The starting design was an antibody Fv modelled against an SCP2 domain-containing protein from Burkholderiales. Every structure and binding outcome described here came from computational prediction, not measurement.

Target: MTKIEAIKRINDRLGKPALTDKNTHFSSVVAYGTDEGWWLKIPFLTFKQDLHFVLNNEKTKSFQHLTIKGGQILSPAMKFRSTDGAADAFMTAAAPKRLIDLLQGGSKYNFTKHVVSEYRY

Starting design: VH: EVQLVQSGAEVKKPGASVKVSCKASGYTFIFYTYHWVRQAPGQGLEWIGGIMPLFDTPFYRRKFQGRVTMTADTSTSTVYMELSSLRSEDTAVYYCARSRELFIFALLYWGQGTLVTVSS VL: DVQVTQSPSSLSASVGDRVTITCRSSQSSDPDYGNNFLSWYLHKPGKAPQLLIYEDTILQSGVPDRFSGSGSGTDFTLTISSLQPEDFATYYCQQDYGDTVTFGQGTKVEIK

Co-folded model of the target and the binder:
Amino acid sequence: MTKIEAIKRINDRLGKPALTDKNTHFSSVVAYGTDEGWWLKIPFLTFKQDLHFVLNNEKTKSFQHLTIKGGQILSPAMKFRSTDGAADAFMTAAAPKRLIDLLQGGSKYNFTKHVVSEYRY
Amino acid sequence: EVQLVQSGAEVKKPGASVKVSCKASGYTFIFYTYHWVRQAPGQGLEWIGGIMPLFDTPFYRRKFQGRVTMTADTSTSTVYMELSSLRSEDTAVYYCARSRELFIFALLYWGQGTLVTVSS
Amino acid sequence: DVQVTQSPSSLSASVGDRVTITCRSSQSSDPDYGNNFLSWYLHKPGKAPQLLIYEDTILQSGVPDRFSGSGSGTDFTLTISSLQPEDFATYYCQQDYGDTVTFGQGTKVEIK
């Protein structure tokens, strides 16, 4: 599943072109230590905008669509790790129904409430 | 090179206001949080508050709420702290500091400090 | 209001001594997940404070490895394994409680 294909599937299901290349972050499962999961890199300049995340899993042939409204994760209490002008988060694919930022020293934010839908391919 | 350069020393009377500036250089100004910390004579470090310029979000220690205003000017890469209704116990060296990361407040870079003296 | 208390308030030591400073807060900075947003600073008169350790245990780049941090929850320790002449200063712990930052009252380390 590619980013372009996932955007098309989601927009078709929504009946409108809500997702674009610029407002959508696509992440496939990658290795992290002895774990595997999704890295999110959220540019600081986009925190006030509505964002879409697509969490793709090639092993299960599925992806999850998350939406975050502009400003929703903007707070000094949201202790994201960051590098190069972006917030970093990591969520394990071992618990795809509990999308918690597990990055060491990171936010521990639970993204699960932002899941809008799942897709199989 | 990362630098924070503060405005010069000030002498004020009780009841006046003071505005201290802190000019940042050597990095992307809006990707960090700026904090103001003071040290009165013979005392320890005291946090006053901070501001996230990218989000235009100041946050203050409760004891200063209502007397302090923190602002940022992204066009000049400068943060400001204004303290009003000055008292003699506000006499201190005032530091600006930059967080190590935007959201996690370990204070990595510090300005040189600004002495504010409040006397009759 | 969160309070952060250092112990001792002052101490006298010789070059080469092992020095231990403790920091106790009235609340955990991250009660749900156990992250430790505690930092340690060195401060000399006429100088700006210097960050030594962040997140309890992580040594800031350029800081000598004789400095170390440990602890959890509400109790934290800074250790200097072998005190050097440049280490005579006042040390502060600092907790980050999200939208609030609190410093300990300081520990002055003096030459014996």

Binder residues carry H: or L: for the heavy or light chain, and target residues have no prefix. Numbering runs sequentially along each chain.

CDR-H3 lay at the centre of the interface, with H:F103 between the helical residues F44 and F47 and the loop stretch M78 to F80. H:F31, H:L54 and H:L102 also covered F44, while H:M52, H:F59, H:F105 and L:D99 gathered around P76. Salt bridges bordered this largely nonpolar patch, joining H:E101 and L:E55 to R81, and L:D96 to K79. Each mutant was built on and compared with the reference, the best design up to that point.

## Mutant 1: H:I30→L

H:I30, in CDR-H1, only grazed L45. Against the reference, the leucine mutant was predicted to bind equivalently, and it was not kept. Leucine made the same glancing contact, so side-chain shape probably mattered little at this edge.

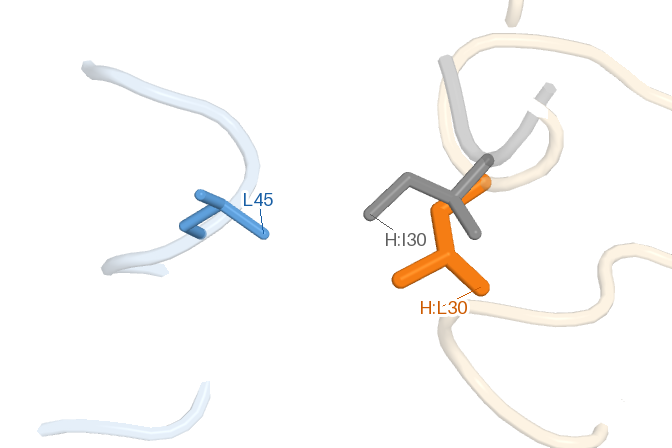
H:I30→L beside L45, with the old side chain gray, the new one orange and target residues blue. Only one of the repeated predictions is pictured each time, with dashes for its possible hydrogen bonds; the description keeps to bonds found in a majority of the models.

## Mutant 2: H:F105→S

H:F105, in CDR-H3, rested against P76. With serine there, engagement with the target was expected to be impaired. Serine found no lasting contact, and the packing of H:F59 on P76 and H:F103 on F44 disappeared. The ring may have braced its neighbours as well as covering the proline.

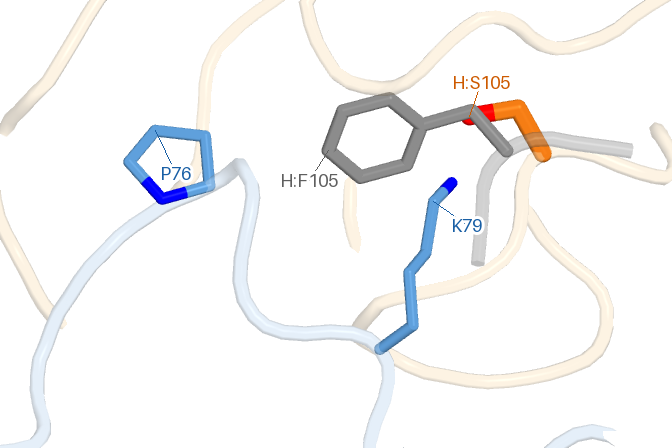
H:F105→S near P76 and K79.

## Mutant 3: H:L54→Y

H:L54, in CDR-H2, leaned on F44. Applied to this binder, tyrosine was predicted to be neutral for binding, so leucine stayed. Tyrosine packed against L45 and K48 and formed hydrogen bonds with both, gains that perhaps only offset leaving F44.

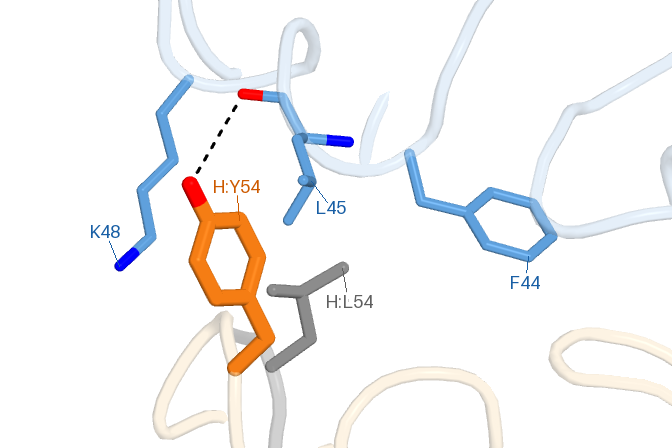
H:L54→Y with F44, L45 and K48.

## Mutant 4: H:F31→D

The CDR-H1 ring of H:F31 touched F44, L45 and G85. The aspartate mutant matched the reference in computed binding and was set aside. Aspartate retained only F44, and L:Y33 lost K108, suggesting that the wider packing was dispensable.

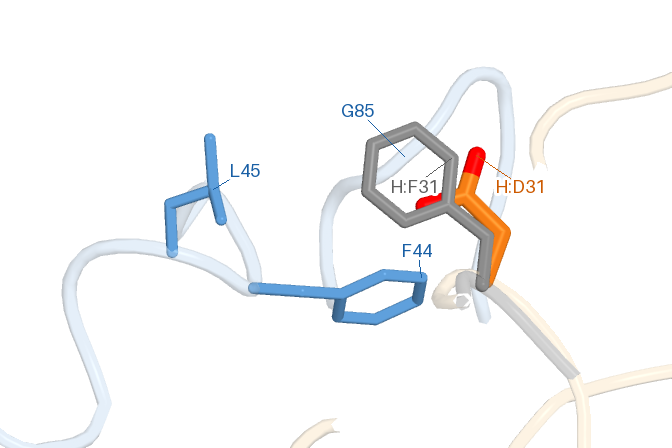
H:F31→D among F44, L45 and G85.

## Mutant 5: H:F105→D/L:Y33→E

H:F105 covered P76, and L:Y33 in CDR-L1 lay against K108. With both rings replaced by acids, predicted engagement was weaker. H:D105 formed a salt bridge with K79, but L:E33 merely brushed A77 and K79, and the backbone hydrogen bond from H:F103 to K79 was lost. The new charge pair apparently could not repay the lost contacts, although neither edit can be blamed alone.

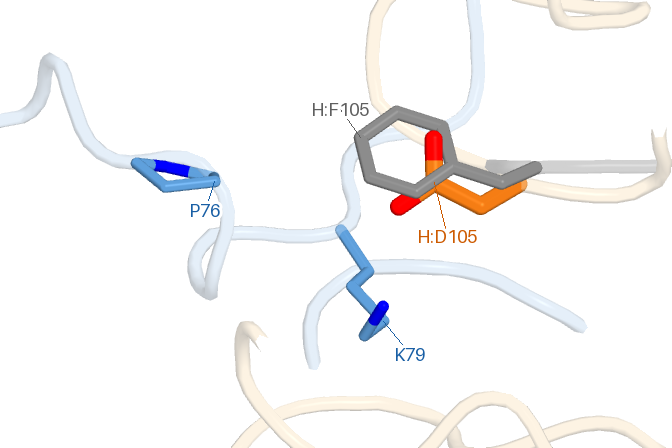
H:F105→D near P76 and K79.

## Mutant 6: H:A106→S

H:A106, in CDR-H3, had no stable contact with the target. Serine was predicted to benefit binding, and this mutant became the reference. Serine made no stable contact either. Elsewhere, H:R100 no longer sat near the like-charged R81, L:F37 reached G105, and L:N35 lost its hydrogen bond to G106. A loop adjustment may have eased repulsion, but the contacts gave no direct explanation.

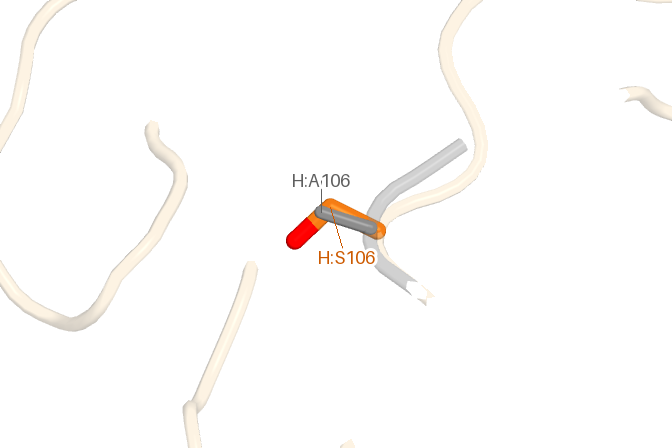
H:A106→S, with no target residue near enough to be drawn.

## Mutant 7: H:E101→L

H:E101, in CDR-H3, paired with R81 and hydrogen-bonded to the S82 backbone. Compared with the reference, the leucine mutant was predicted to bind worse. Leucine packed against F44 instead, and although CDR-H2 gained contacts, H:F103 lost F44, F47 and its backbone bond to K79. The glutamate's polar links probably held the loop in register.

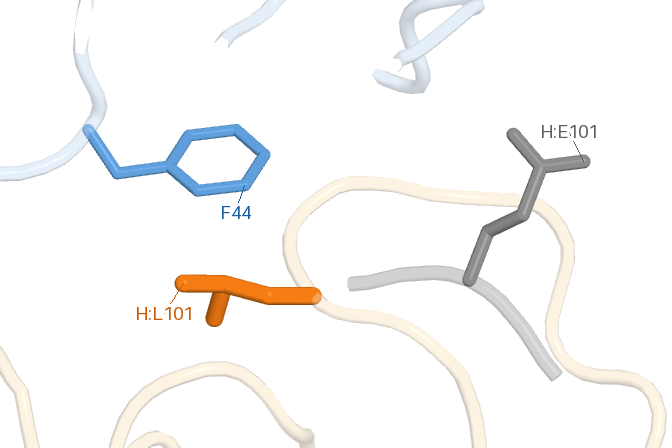
H:E101→L beside F44, with the old binder laid onto the new pose.

## Mutant 8: L:G98→D

L:G98, in CDR-L3, hydrogen-bonded to K79 through its backbone. With aspartate, engagement was expected to be preserved, and the reference stood. The bond persisted, as suits a main-chain interaction, and the added acid formed no salt bridge with the target.

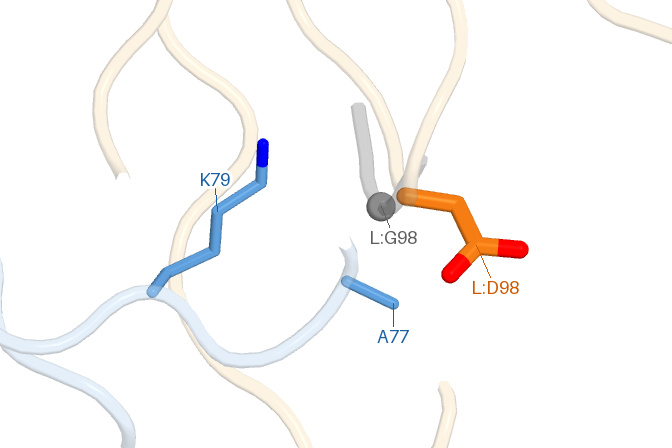
L:G98→D near A77 and K79.

## Mutant 9: L:Y33→W

In the current reference, L:Y33 had no consistent target contact. Tryptophan was predicted to be neutral for binding and was not carried forward. Its larger ring reached M78, K108 and Y109, but this extra packing, probably at the rim, seemed to be worth little.

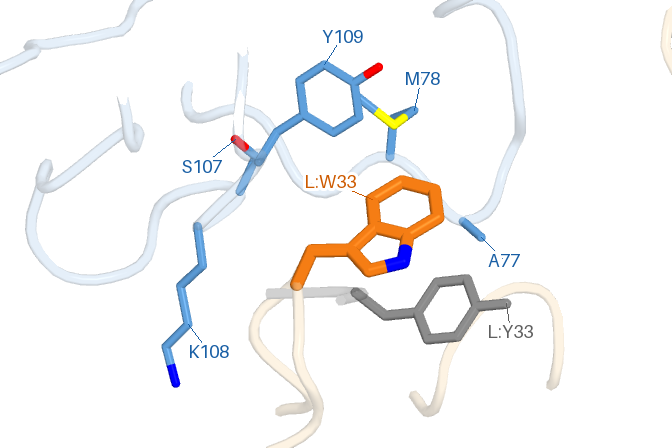
L:Y33→W with A77, M78, S107, K108 and Y109.

## Mutant 10: H:F31→V/H:F103→I

H:F31 touched F44 and G85, while H:F103 nestled among F44, F47, M78, K79 and F80. Predicted binding of the double mutant was far worse than that of the reference. It could not be placed reliably on the target, so its contacts were unknown. Since position 31 had tolerated aspartate, losing the central ring at 103 was the likelier cause, though that edit was not isolated.

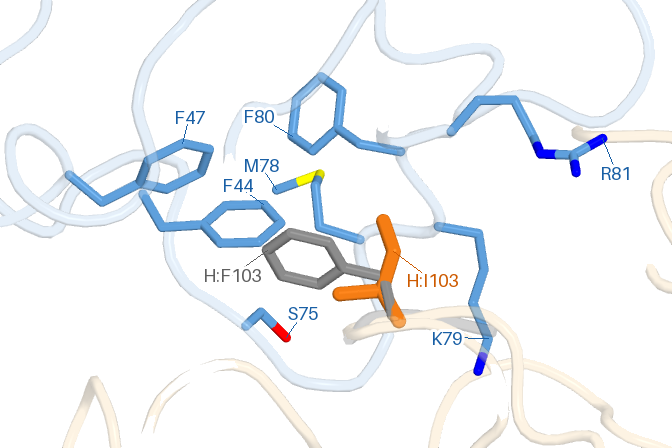
H:F103→I among F44, F47 and M78 to R81, with the mutant laid onto the earlier design's pose.

## Mutant 11: L:D99→F

L:D99, in CDR-L3, sat against P76. Once the binder took on phenylalanine, its modelled engagement was impaired. The ring still met P76, but H:F55 and H:F103 replaced H:F59 and H:F105 around that proline. The added bulk probably disturbed an already well-filled cluster.

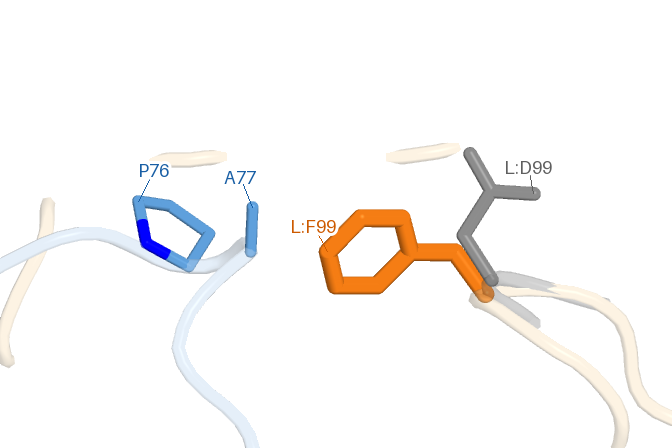
L:D99→F near P76 and A77, with the old binder laid onto the new pose.

## Mutant 12: L:N35→K

L:N35, in CDR-L1, touched G105 and hydrogen-bonded to its backbone. Lysine was predicted to have a neutral effect on binding, and asparagine remained. Lysine only skimmed G105, G106 and K108, which implied that the lost hydrogen bond had contributed little.

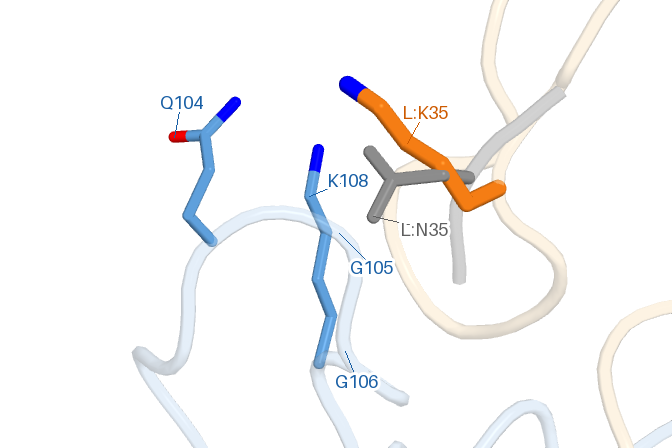
L:N35→K beside Q104, G105, G106 and K108.

## Mutant 13: H:L54→V

H:L54 still rested on F44. The valine mutant was predicted to bind better than the reference and replaced it. Valine kept F44, while the adjacent H:F55 gained F44 and exchanged its packing on K48 for a backbone hydrogen bond. The shorter side chain may have let that neighbour settle against the helix.

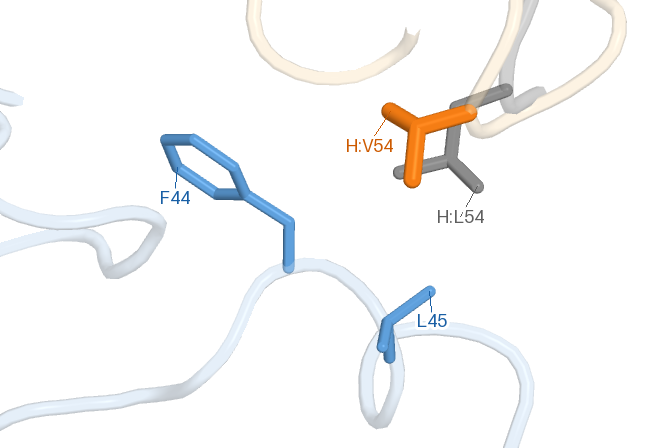
H:L54→V beside F44 and L45.

## Mutant 14: H:F103→Y/L:G98→A

H:F103 lay among F44, F47 and M78 to F80, and both it and L:G98 made backbone hydrogen bonds to K79. With these edits, engagement was expected to be enhanced, and both entered the reference. Both backbone bonds survived. Tyrosine gave up F47, added packing on L74 and P76, and hydrogen-bonded to the backbone of I73 and L74. A well-partnered hydroxyl was a plausible reason, but alanine might also have stiffened CDR-L3, so the credit belonged to the pair.

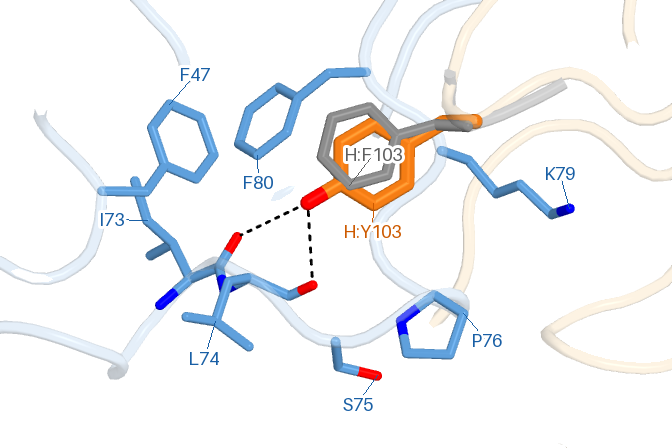
H:F103→Y with F47, I73 to P76, K79 and F80.

## Mutant 15: H:L102→A/H:F105→T

In CDR-H3, H:L102 contacted F44, whereas H:F105 now only brushed P76 and K79. Together, the edits were predicted to be strongly detrimental to binding. Alanine kept F44 and added a backbone hydrogen bond to S82, but threonine held no contact, and H:Y103 lost its bonds to I73 and L74. One or both larger side chains probably supported the tyrosine's position.

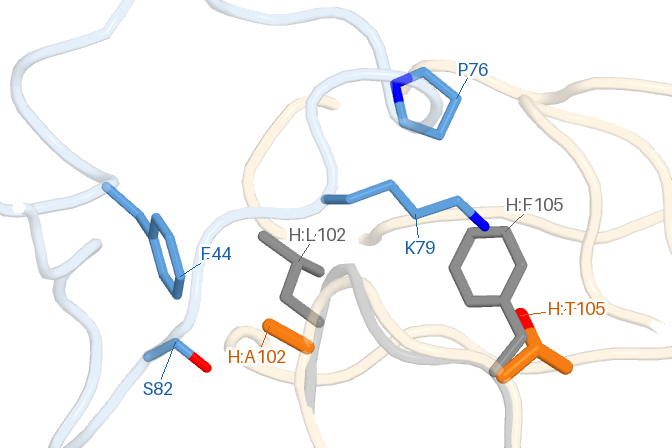
H:L102→A/H:F105→T with F44, P76, K79 and S82.

## Mutant 16: L:Y33→N

L:Y33 now lay against A77. The asparagine mutant was equivalent in predicted binding, leaving the reference unchanged. Asparagine made only faint contact with K79 and S107. As with tryptophan, the result suggested that side-chain size mattered little here.

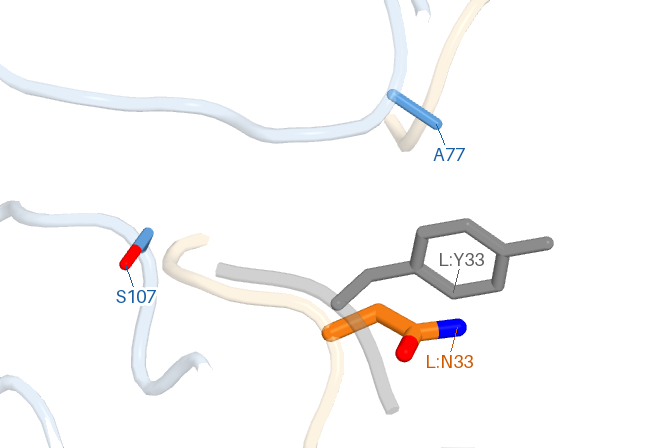
L:Y33→N near A77 and S107.

## Mutant 17: H:M52→G/H:V54→F

In CDR-H2, H:M52 touched P76 and H:V54 touched F44. With both replaced, engagement was expected to be severely impaired. Glycine lost P76. The new phenylalanine reached F44, F47, K48 and L74, taking over the backbone bond to K48, while H:F55 left F44 and F47 for P76. Displacement of that neighbour, loss of the methionine or a looser loop could each have contributed.

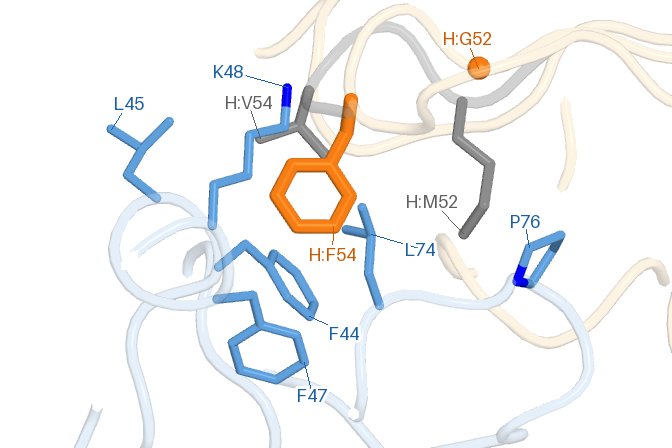
H:M52→G/H:V54→F with F44, L45, F47, K48, L74 and P76.

## The resulting design

The best design of the series carried H:L54→V/H:F103→Y/H:A106→S/L:G98→A. It was predicted to bind far better than the start, with a confidently modelled interface.

Final design: VH: EVQLVQSGAEVKKPGASVKVSCKASGYTFIFYTYHWVRQAPGQGLEWIGGIMPVFDTPFYRRKFQGRVTMTADTSTSTVYMELSSLRSEDTAVYYCARSRELYIFSLLYWGQGTLVTVSS VL: DVQVTQSPSSLSASVGDRVTITCRSSQSSDPDYGNNFLSWYLHKPGKAPQLLIYEDTILQSGVPDRFSGSGSGTDFTLTISSLQPEDFATYYCQQDYADTVTFGQGTKVEIK

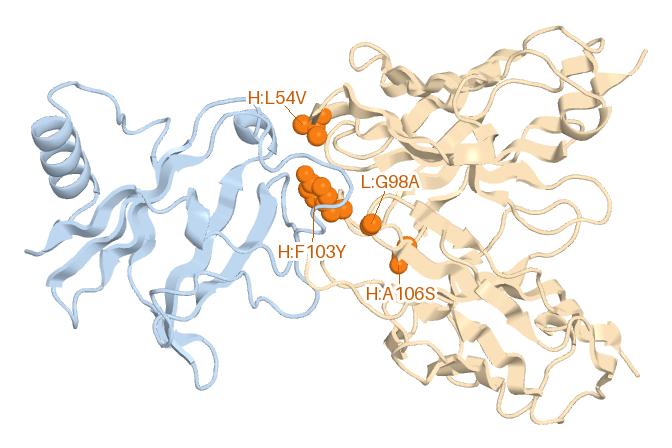
The whole final complex, with the target pale blue, the binder pale orange and side chains that differ from the start as orange spheres.

The predictions favoured an aromatic ring at H:103, set between F44 and the loop from I73 to F80. The best version was a tyrosine bonded to the target backbone, accompanied by alanine at L:98. Around it, they favoured nonpolar cover for F44, F47 and P76, supplied by a compact valine at H:54 together with H:M52, H:F55, H:F59 and H:L102. Phenylalanine at H:105 and serine at H:106 were preferred despite little direct contact in the end. Acids met the target's basic residues, H:E101 and L:E55 at R81 and L:D96 at K79, although only H:E101 was tested.

Positions H:30, H:31, L:33 and L:35 tolerated the single edits tried, without gain. The predictions argued against making H:101 nonpolar, putting a small polar residue at H:105 or crowding P76 from L:99. They weighed most heavily against the paired edits that removed the central ring, trimmed its CDR-H3 neighbours or shifted bulk from H:52 to H:54.